# Fitting a nanobody to the helical face of a RelE/ParE toxin

The site on this target, a type II toxin-antitoxin RelE/ParE family toxin from Alteromonadaceae, is largely helical and mixes hydrophobic side chains with charged and polar ones. A binder has to cover the former without leaving the latter short of hydrogen-bonding partners. All complexes described here are models, and the binding outcomes are predicted from them, not measured.

Target sequence: MSKYKIIFALEAKQDLIEIQNYIYEDSQSLAIADNFVLDLFQTLTGSLPSFPFKHPVYKRNIRKFVFPEHTHYCAYFKVDEVQSQIIVLAITNTSQYTRYRDL

Starting nanobody: EVQLVESGGGLVQAGGSLGLSCSASGLKDGGSSAGWYRQAPGKQREFVARIFGGDMKLYADTVKGRFTISRDNAKNTVYLQMNSLKPEDTAVYYCSSYDDRTGFYWGQGTLVTVSS

Folding the sequences together gives this model.
């Protein structure tokens, strides 16, 4: 039973827009870009709430989720057990420099 | 057959407000993703706003804080409330819907003209 509500931080929402723009520039298709971002969203909301602690700790209280069907992308999130929330902090390419590297 | 119909476009003075709606037919629950794009004459169609999930909303930087997207799944209708309109917002506004079962769809567009 899932008891966690998933919340996207403002920065993670901006990451999704950047990914949408990148996929659009690469594919020249708004449909492909829209589908890609929707797939990332549905994967996170379907995967994280059930077993958030199975995903490895990246740093401190931040965990890393690698997208199974898009392994070049990952999400960073934390679990607020007091409020029963999962907070998605970033969504980025797994090989890129992240703003959380020096936490 | 999926059909998207926009309404609510028109002429409005700068600083004014306008509400757009997009009615969908042929989608069982309004699709998994719905959004608004716009196209000014001679320009590429650009992203304005998107809603998916319960209340996950994304906005282009140029409209953030002024526009609000919302959805009524019972009516299969997506709304775009536009406040503090600027002449730069003049465009044909298109709604879009995506569902992994049925694909990606556009409406025919509704013209919004913002006068100085």
């Amino acid at each position: 039973m899932s008891k966690y509500k998933i919340i996207f931080a403002l920065e993670a929402k901006q990451d999704l827009i950047e990914i949408q723009n990148y996929i659009y520039e690469d594919s020249q298709s708004l449909a492909i870009a829209d589908n890609f971002v929707l797939d990332l969203f549905q994967t996170l909301t379907g995967s994280l709430p059930s077993f958030p602690f199975k995903h490895p700790v990246y740093k401190r209280n931040i965990r890393k989720f690698v997208f199974p069907e898009h392994t070049h992308y990952c999400a960073y999130f934390k679990v607020d057990e007091v409020q029963s929330q999962i907070i998605v902090l970033a969504i980025t390419n797994t090989s890129q420099y992240t703003r959380y590297r020096d936490l | 057959e999926v059909q998207l119909v926009e309404s609510g476009g028109g002429l409005v003075q700068a600083g004014g407000s306008l509400g757009l709606s997009c009615s969908a037919s042929g989608l069982k629950d309004g699709g998994s993703s719905a959004g608004w794009y716009r196209q000014a004459p001679g320009k590429q169609r650009e992203f304005v706003a998107r809603i998916f999930g319960g209340d996950m909303k994304l906005y282009a930087d140029t409209v953030k804080g002024r526009f609000t997207i919302s959805r009524d799944n019972a009516k299969n209708t997506v709304y775009l409330q536009m406040n503090s309109l600027k002449p730069e917002d003049t465009a044909v506004y298109y709604c879009s819907s995506y569902d992994d079962r049925t694909g990606f769809y556009w409406g025919q567009g509704t013209l919004v003209t913002v006068s100085s």

Numbering is sequential along each chain, with no antibody scheme applied. Every change is in the binder, and each trial is compared with the reference, the best design up to that point.

## CDR2 and its neighbouring loops

Trial 1 makes F52Y and F104H. Phe52 in CDR2 rests on target Val37, Leu38 and Phe41, and Phe104 in CDR3 on target Ala31 and Asp34. The pair is predicted to boost binding greatly and becomes the reference. Tyr52 keeps its three partners, while His104 and the binder's framework Tyr37 both gain hydrogen bonds to Asp34. Better pairing of that carboxylate is a plausible reason, though neither change is isolated.

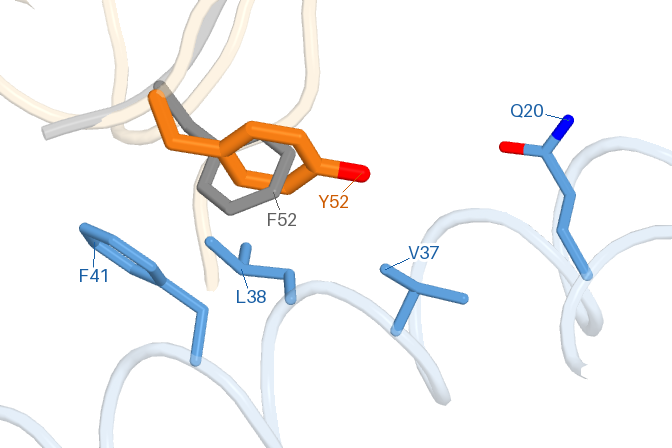
F52Y beside target Gln20, Val37, Leu38 and Phe41, with the old side chain gray, the new one orange and the target blue. Each close-up shows one of several predicted models, with close polar atoms joined by dashes; the discussion ignores those that don't recur across predictions.

In trial 2, L58I alters a leucine lying against target Lys13 and Ile17. The variant is predicted to bind much more weakly. Ile58 touches the same residues, but binder Met56 loses Lys13. Branching nearer the backbone may disturb the local fit.

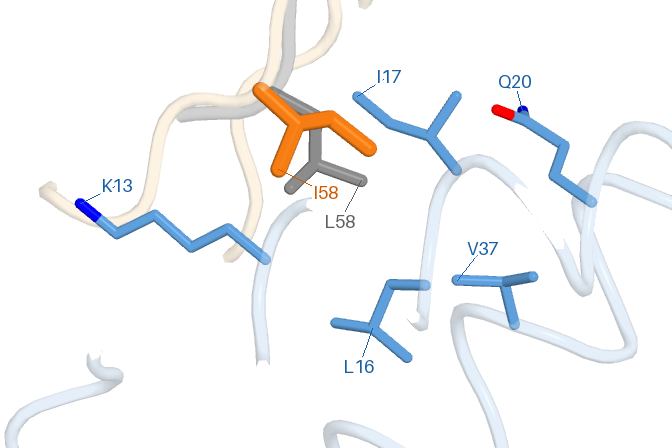
L58I with target Lys13, Leu16, Ile17, Gln20 and Val37.

Trial 3, G53D, replaces a glycine that only grazes target Phe41. Predicted binding is essentially unchanged, and the reference stays. Asp53 remains peripheral, which probably makes its charge tolerable. Binder Phe47 gains target Ile17, while Tyr52 loses target Val37.

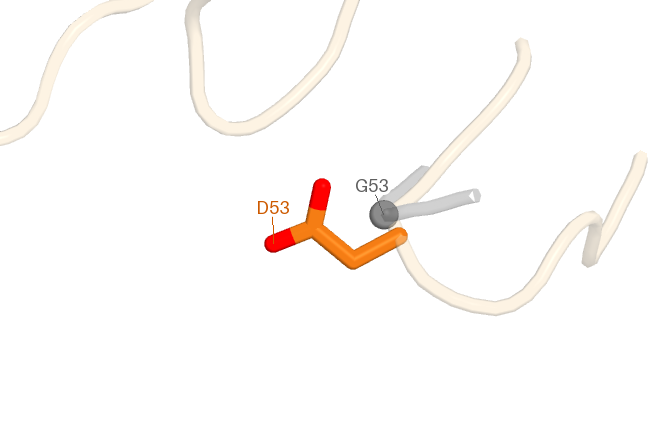
G53D, with no target residue close enough to be drawn.

Trial 4 combines K28I, M56A and K57T. Lys28 has no lasting target contact, Met56 sits against target Phe8, Lys13 and Phe41, and Lys57 brushes Lys13. Affinity is expected to fall sharply. No reliable pose emerges; losing methionine's reach is the likeliest cause, but the changes cannot be separated.

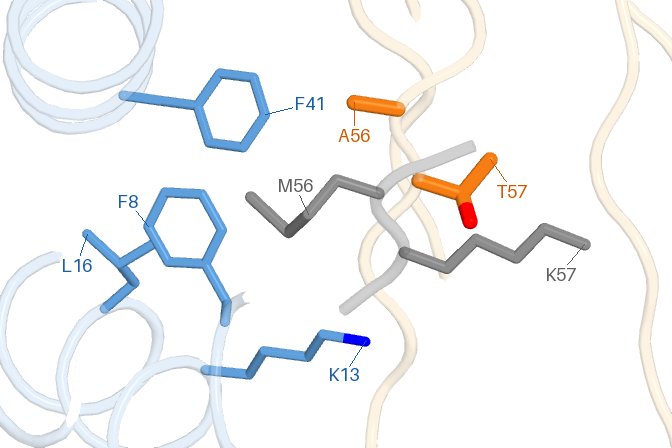
M56A and K57T near target Phe8, Lys13, Leu16 and Phe41.

Trial 5 brings S32I, R50K and M56R. Ser32 in CDR1 touches target Leu38, Arg50 forms a salt bridge with target Asp34, and Met56 covers the Phe8, Lys13 and Phe41 patch. The set is predicted to diminish binding severely, and the model cannot place it with confidence. Arg56 would bring positive charge to two phenylalanines and a lysine, and Lys50 may pair less well with Asp34.

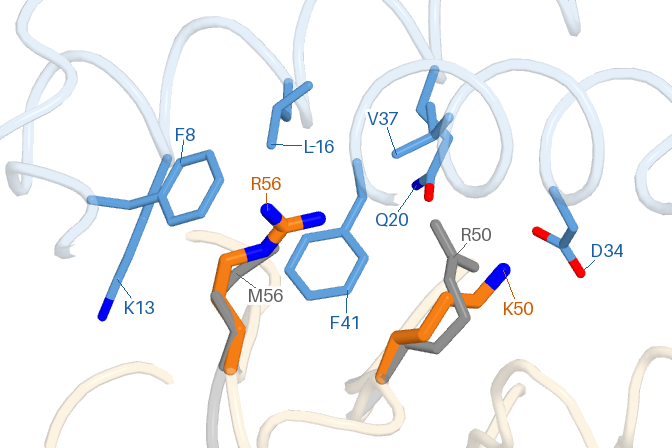
M56R and R50K laid onto the reference pose, near target Phe8, Lys13, Asp34 and Phe41.

Trial 6 introduces three glutamines: Y52Q, K57Q and Y98Q. Tyr52 spans target Val37, Leu38 and Phe41, Lys57 skims target Lys13, and Tyr98 in CDR3 contacts target Leu38 and hydrogen-bonds to Asn35. The design is predicted to bind far worse. Gln98 bonds to Asn35 and the Asp34 backbone, but Gln52 retains only Phe41. The added polar contact apparently cannot repay the lost hydrophobic cover.

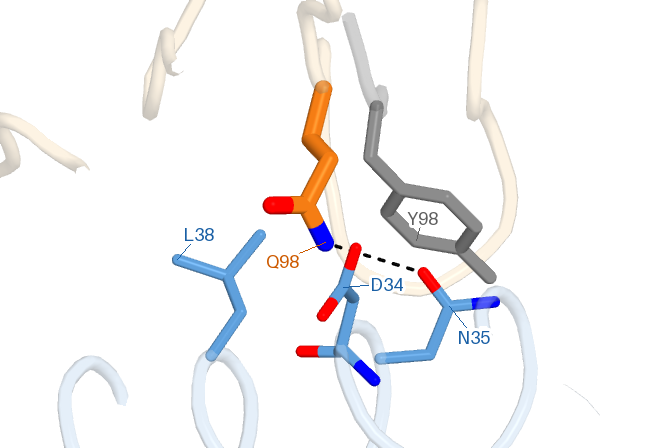
Y98Q beside target Asp34, Asn35 and Leu38.

Trial 7 pairs G53L, at the fringe of target Phe41, with L58W, where leucine meets target Lys13 and Ile17. Much weaker binding is predicted, with no dependable pose. Since position 53 accepts aspartate, an indole crowding the target helix from position 58 is the stronger suspect.

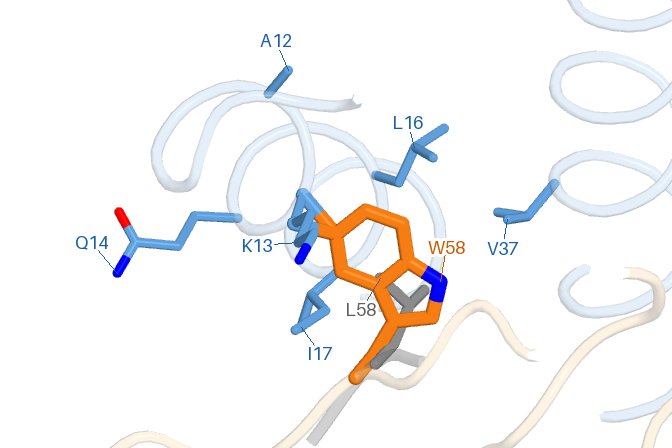
L58W near target Lys13, Leu16, Ile17 and Val37.

## The surface around target Asn35 and Leu38

Trial 8 makes Y59R and Y98F. Tyr59 hardly reaches target Ile17, while Tyr98 lies on target Asn35 and Leu38 and hydrogen-bonds to the former. Together they are expected to reduce affinity greatly, and the binder's placement becomes uncertain. Phenylalanine cannot make that hydrogen bond, but the new charge at 59 could equally be responsible.

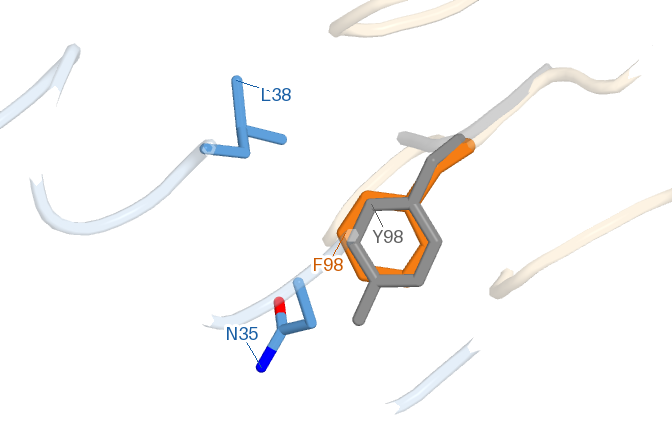
Y98F laid onto the reference pose, beside target Asn35 and Leu38.

In trial 9, S33I, G53D and Y59D replace residues that only skirt target Leu38, Phe41 and Ile17, respectively. This variant is predicted to bind worse. Ile33 now meets Leu38, but binder Ser32 loses it, Tyr52 loses target Val37, and Tyr98 loses its bond to target Asn35. G53D alone is neutral, so suspicion falls on the other two, perhaps through Ile33 displacing its neighbours.

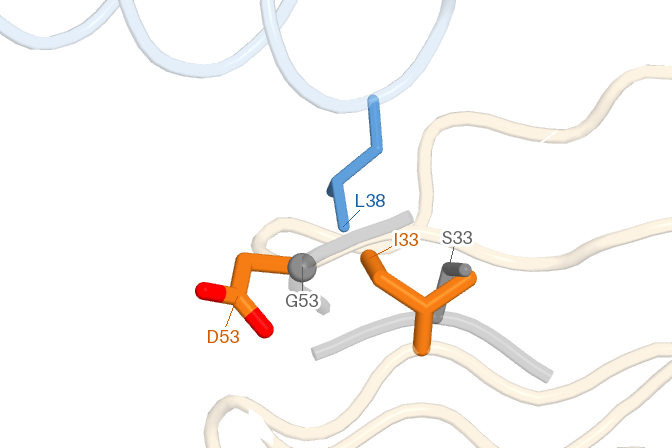
S33I and G53D, with target Leu38.

Trial 10 tests M56I alone, where methionine touches target Phe8, Lys13 and Phe41. It is predicted to diminish binding drastically, leaving no trustworthy pose. Isoleucine is also hydrophobic, so the patch seems to need methionine's length and flexibility.

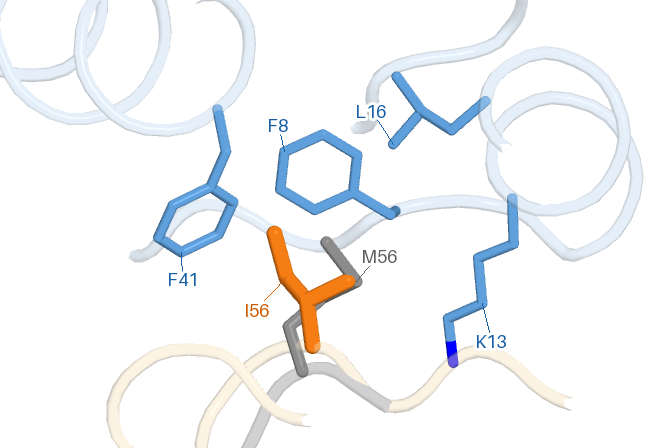
M56I laid onto the reference pose, near target Phe8, Lys13, Leu16 and Phe41.

Trial 11, Y98R, exchanges the tyrosine on target Asn35 and Leu38. The variant is predicted to bind about as well as the reference and is not adopted. Arg98 reproduces both contacts and the Asn35 hydrogen bond, although binder Tyr37 loses its bond to target Asp34. An aromatic ring appears dispensable here.

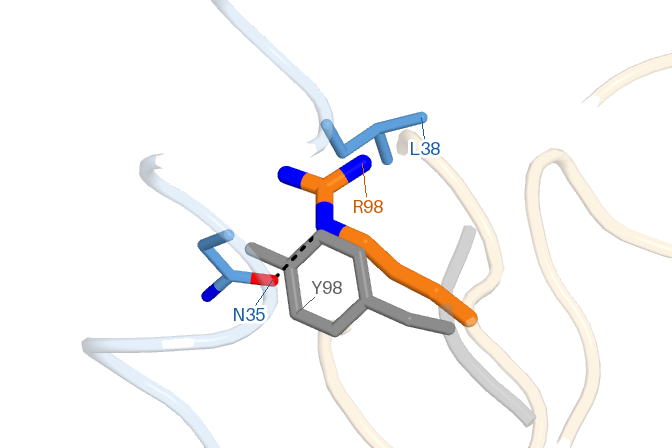
Y98R beside target Asn35 and Leu38.

Trial 12 makes S32P, at the CDR1 serine touching target Leu38. It is expected to enhance affinity and is carried into the reference. Pro32 has the same partner, so the contacts do not explain the gain. Proline may stiffen the loop or offer leucine a less polar surface.

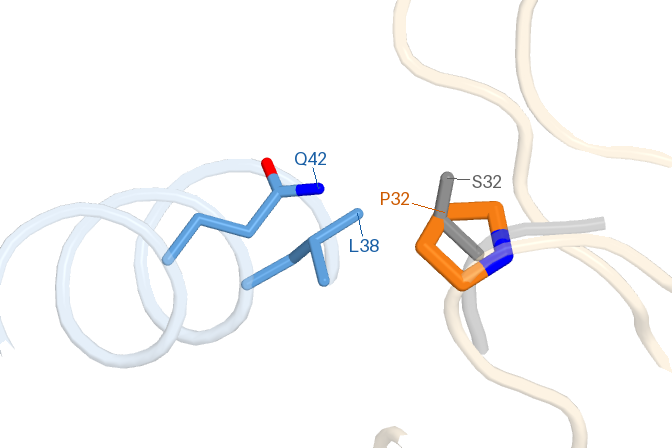
S32P near target Leu38 and Gln42.

Trial 13 combines Y52F, Y59F and D100E. Tyr52 covers target Val37, Leu38 and Phe41, Tyr59 grazes target Ile17, and Asp100 has no consistent partner. The result is predicted to bind more weakly. Phe52 lacks the Val37 contact, Phe59 stays marginal, and Glu100 just reaches target Asn35 and Gln42. This fits a preference for tyrosine at 52 without establishing it.

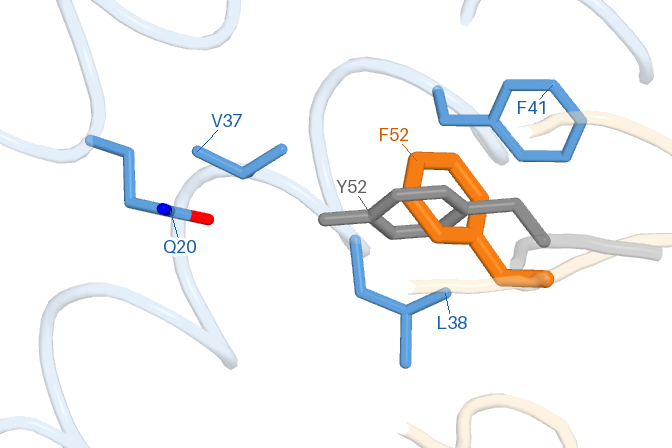
Y52F with target Gln20, Val37, Leu38 and Phe41.

Trial 14, S33L, enlarges a serine at the edge of target Leu38. A steep loss of affinity is predicted, and no convincing pose is found. Taken with the Ile33 variant, this suggests little room for a bulky side chain.

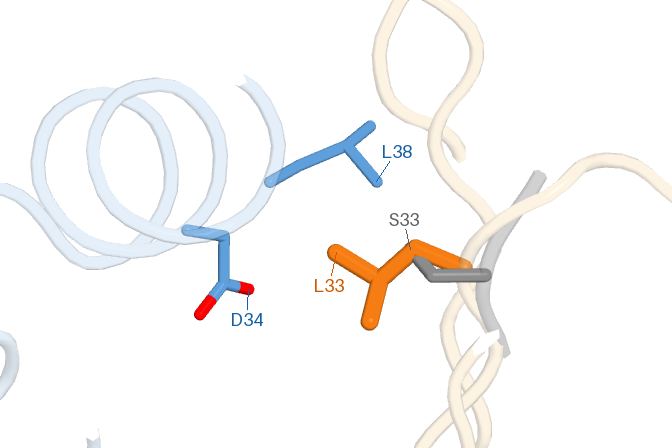
S33L near target Asp34 and Leu38.

## From target Asp34 across to Lys13 and Phe41

Trial 15 makes K57T, Y98L and H104Y. Lys57 brushes target Lys13, Tyr98 rests on target Asn35 and Leu38, and His104 contacts target Ala31 and hydrogen-bonds to Asp34. The combination is predicted to bind more tightly, and all three changes enter the reference. The Thr57 backbone bonds to Lys13, Leu98 sits on Asp34 and Leu38, and Tyr104 preserves histidine's interactions. Any of these may contribute. That K57T is tolerated here also points toward M56A in trial 4.

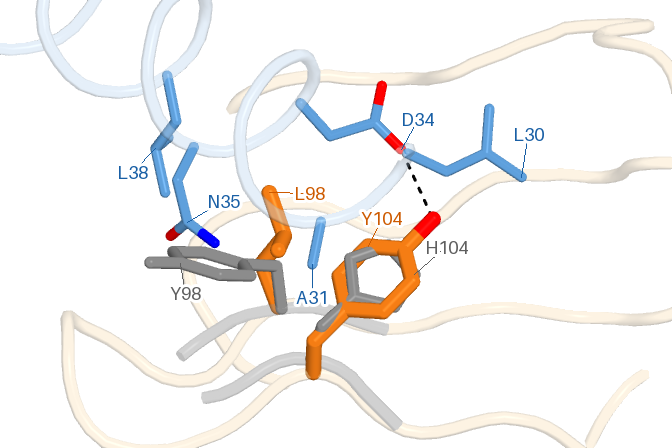
H104Y and Y98L with target Leu30, Ala31, Asp34, Asn35 and Leu38.

Trial 16 pairs M56T with L58M. Met56 contacts target Phe8, Lys13 and Phe41, and Leu58 now lies along target Lys13, Leu16 and Ile17. The pair is expected to reduce affinity sharply. Met58 keeps leucine's partners, but Thr56 reaches only Phe41. Binder Tyr52 also loses target Val37, and binder Asp55 loses a salt bridge to target Lys5. The shortened side chain at 56 is the likelier cause.

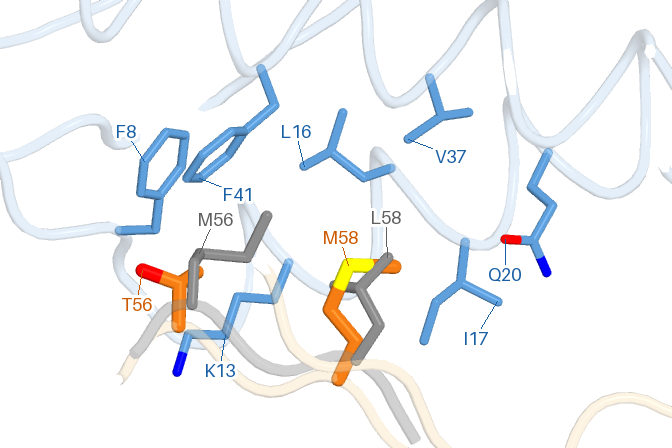
L58M and M56T among target Phe8, Lys13, Leu16, Ile17 and Phe41.

Trial 17, Y52W, changes the ring on target Val37, Leu38 and Phe41. It is predicted to bind worse. Trp52 adds target Leu16 and binder Arg50 gains a hydrogen bond to target Gln20, but binder Leu58 loses Leu16 and the Asp55 salt bridge to target Lys5 breaks. The larger ring seems to win its extra contact at its neighbours' expense.

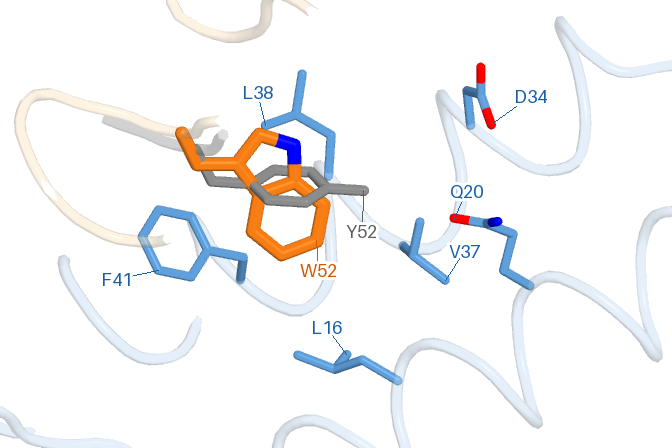
Y52W with target Leu16, Val37, Leu38 and Phe41.

Trial 18 makes Y52D, again replacing the tyrosine on target Val37, Leu38 and Phe41. The variant is predicted to bind far more weakly and has no well-defined pose. A short carboxylate would probably leave this patch uncovered while being costly to bury.

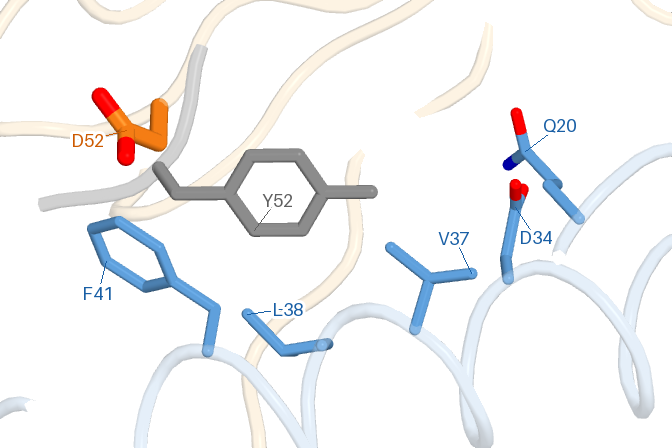
Y52D near target Asp34, Val37, Leu38 and Phe41.

## The assembled interface

The best design overall comes from trial 15 and carries S32P, F52Y, K57T, Y98L and F104Y. It is predicted to bind far better than the starting nanobody, with a confidently modelled interface.

Final sequence: EVQLVESGGGLVQAGGSLGLSCSASGLKDGGPSAGWYRQAPGKQREFVARIYGGDMTLYADTVKGRFTISRDNAKNTVYLQMNSLKPEDTAVYYCSSLDDRTGYYWGQGTLVTVSS

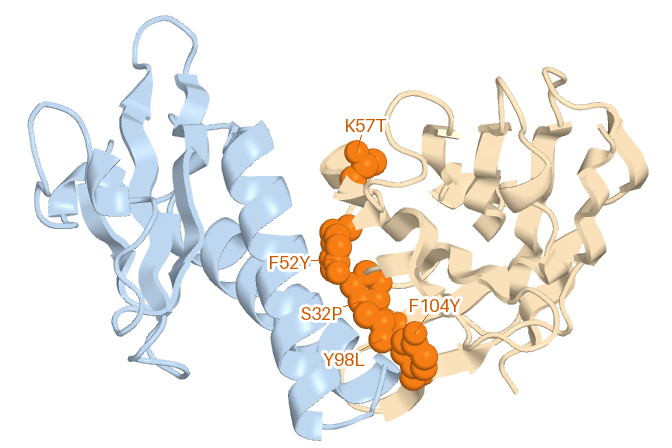
The whole final complex, with the target pale blue, the binder pale orange and side chains that differ from the start as orange spheres.

## What this target asks of a binder

The predictions favor a closely fitted hydrophobic core in CDR2. Binder position 52 suits a single aromatic ring, probably tyrosine, over target Val37, Leu38 and Phe41. Position 56 wants methionine's flexible reach to target Phe8, Lys13 and Phe41, and position 58 wants leucine along target Lys13, Leu16 and Ile17.

They also favor polar partners around target Asp34, supplied by binder Arg50, Tyr37 and a hydrogen-bonding ring at 104. Target Leu38 is well served by proline at binder position 32, while 98 accepts tyrosine, arginine or, alongside other changes, leucine. At the rim, the best model pairs binder Asp55 with target Lys5, the Thr57 backbone with Lys13, and Lys64 with Gln14, while binder Tyr37 and Trp106 cover target Leu30.

The predictions argue against bulk at binder position 33, against tryptophan or a nonaromatic polar residue at 52, and against short or β-branched replacements at 56 and 58. At this site, even swapping one hydrophobic side chain for another can carry a large predicted cost.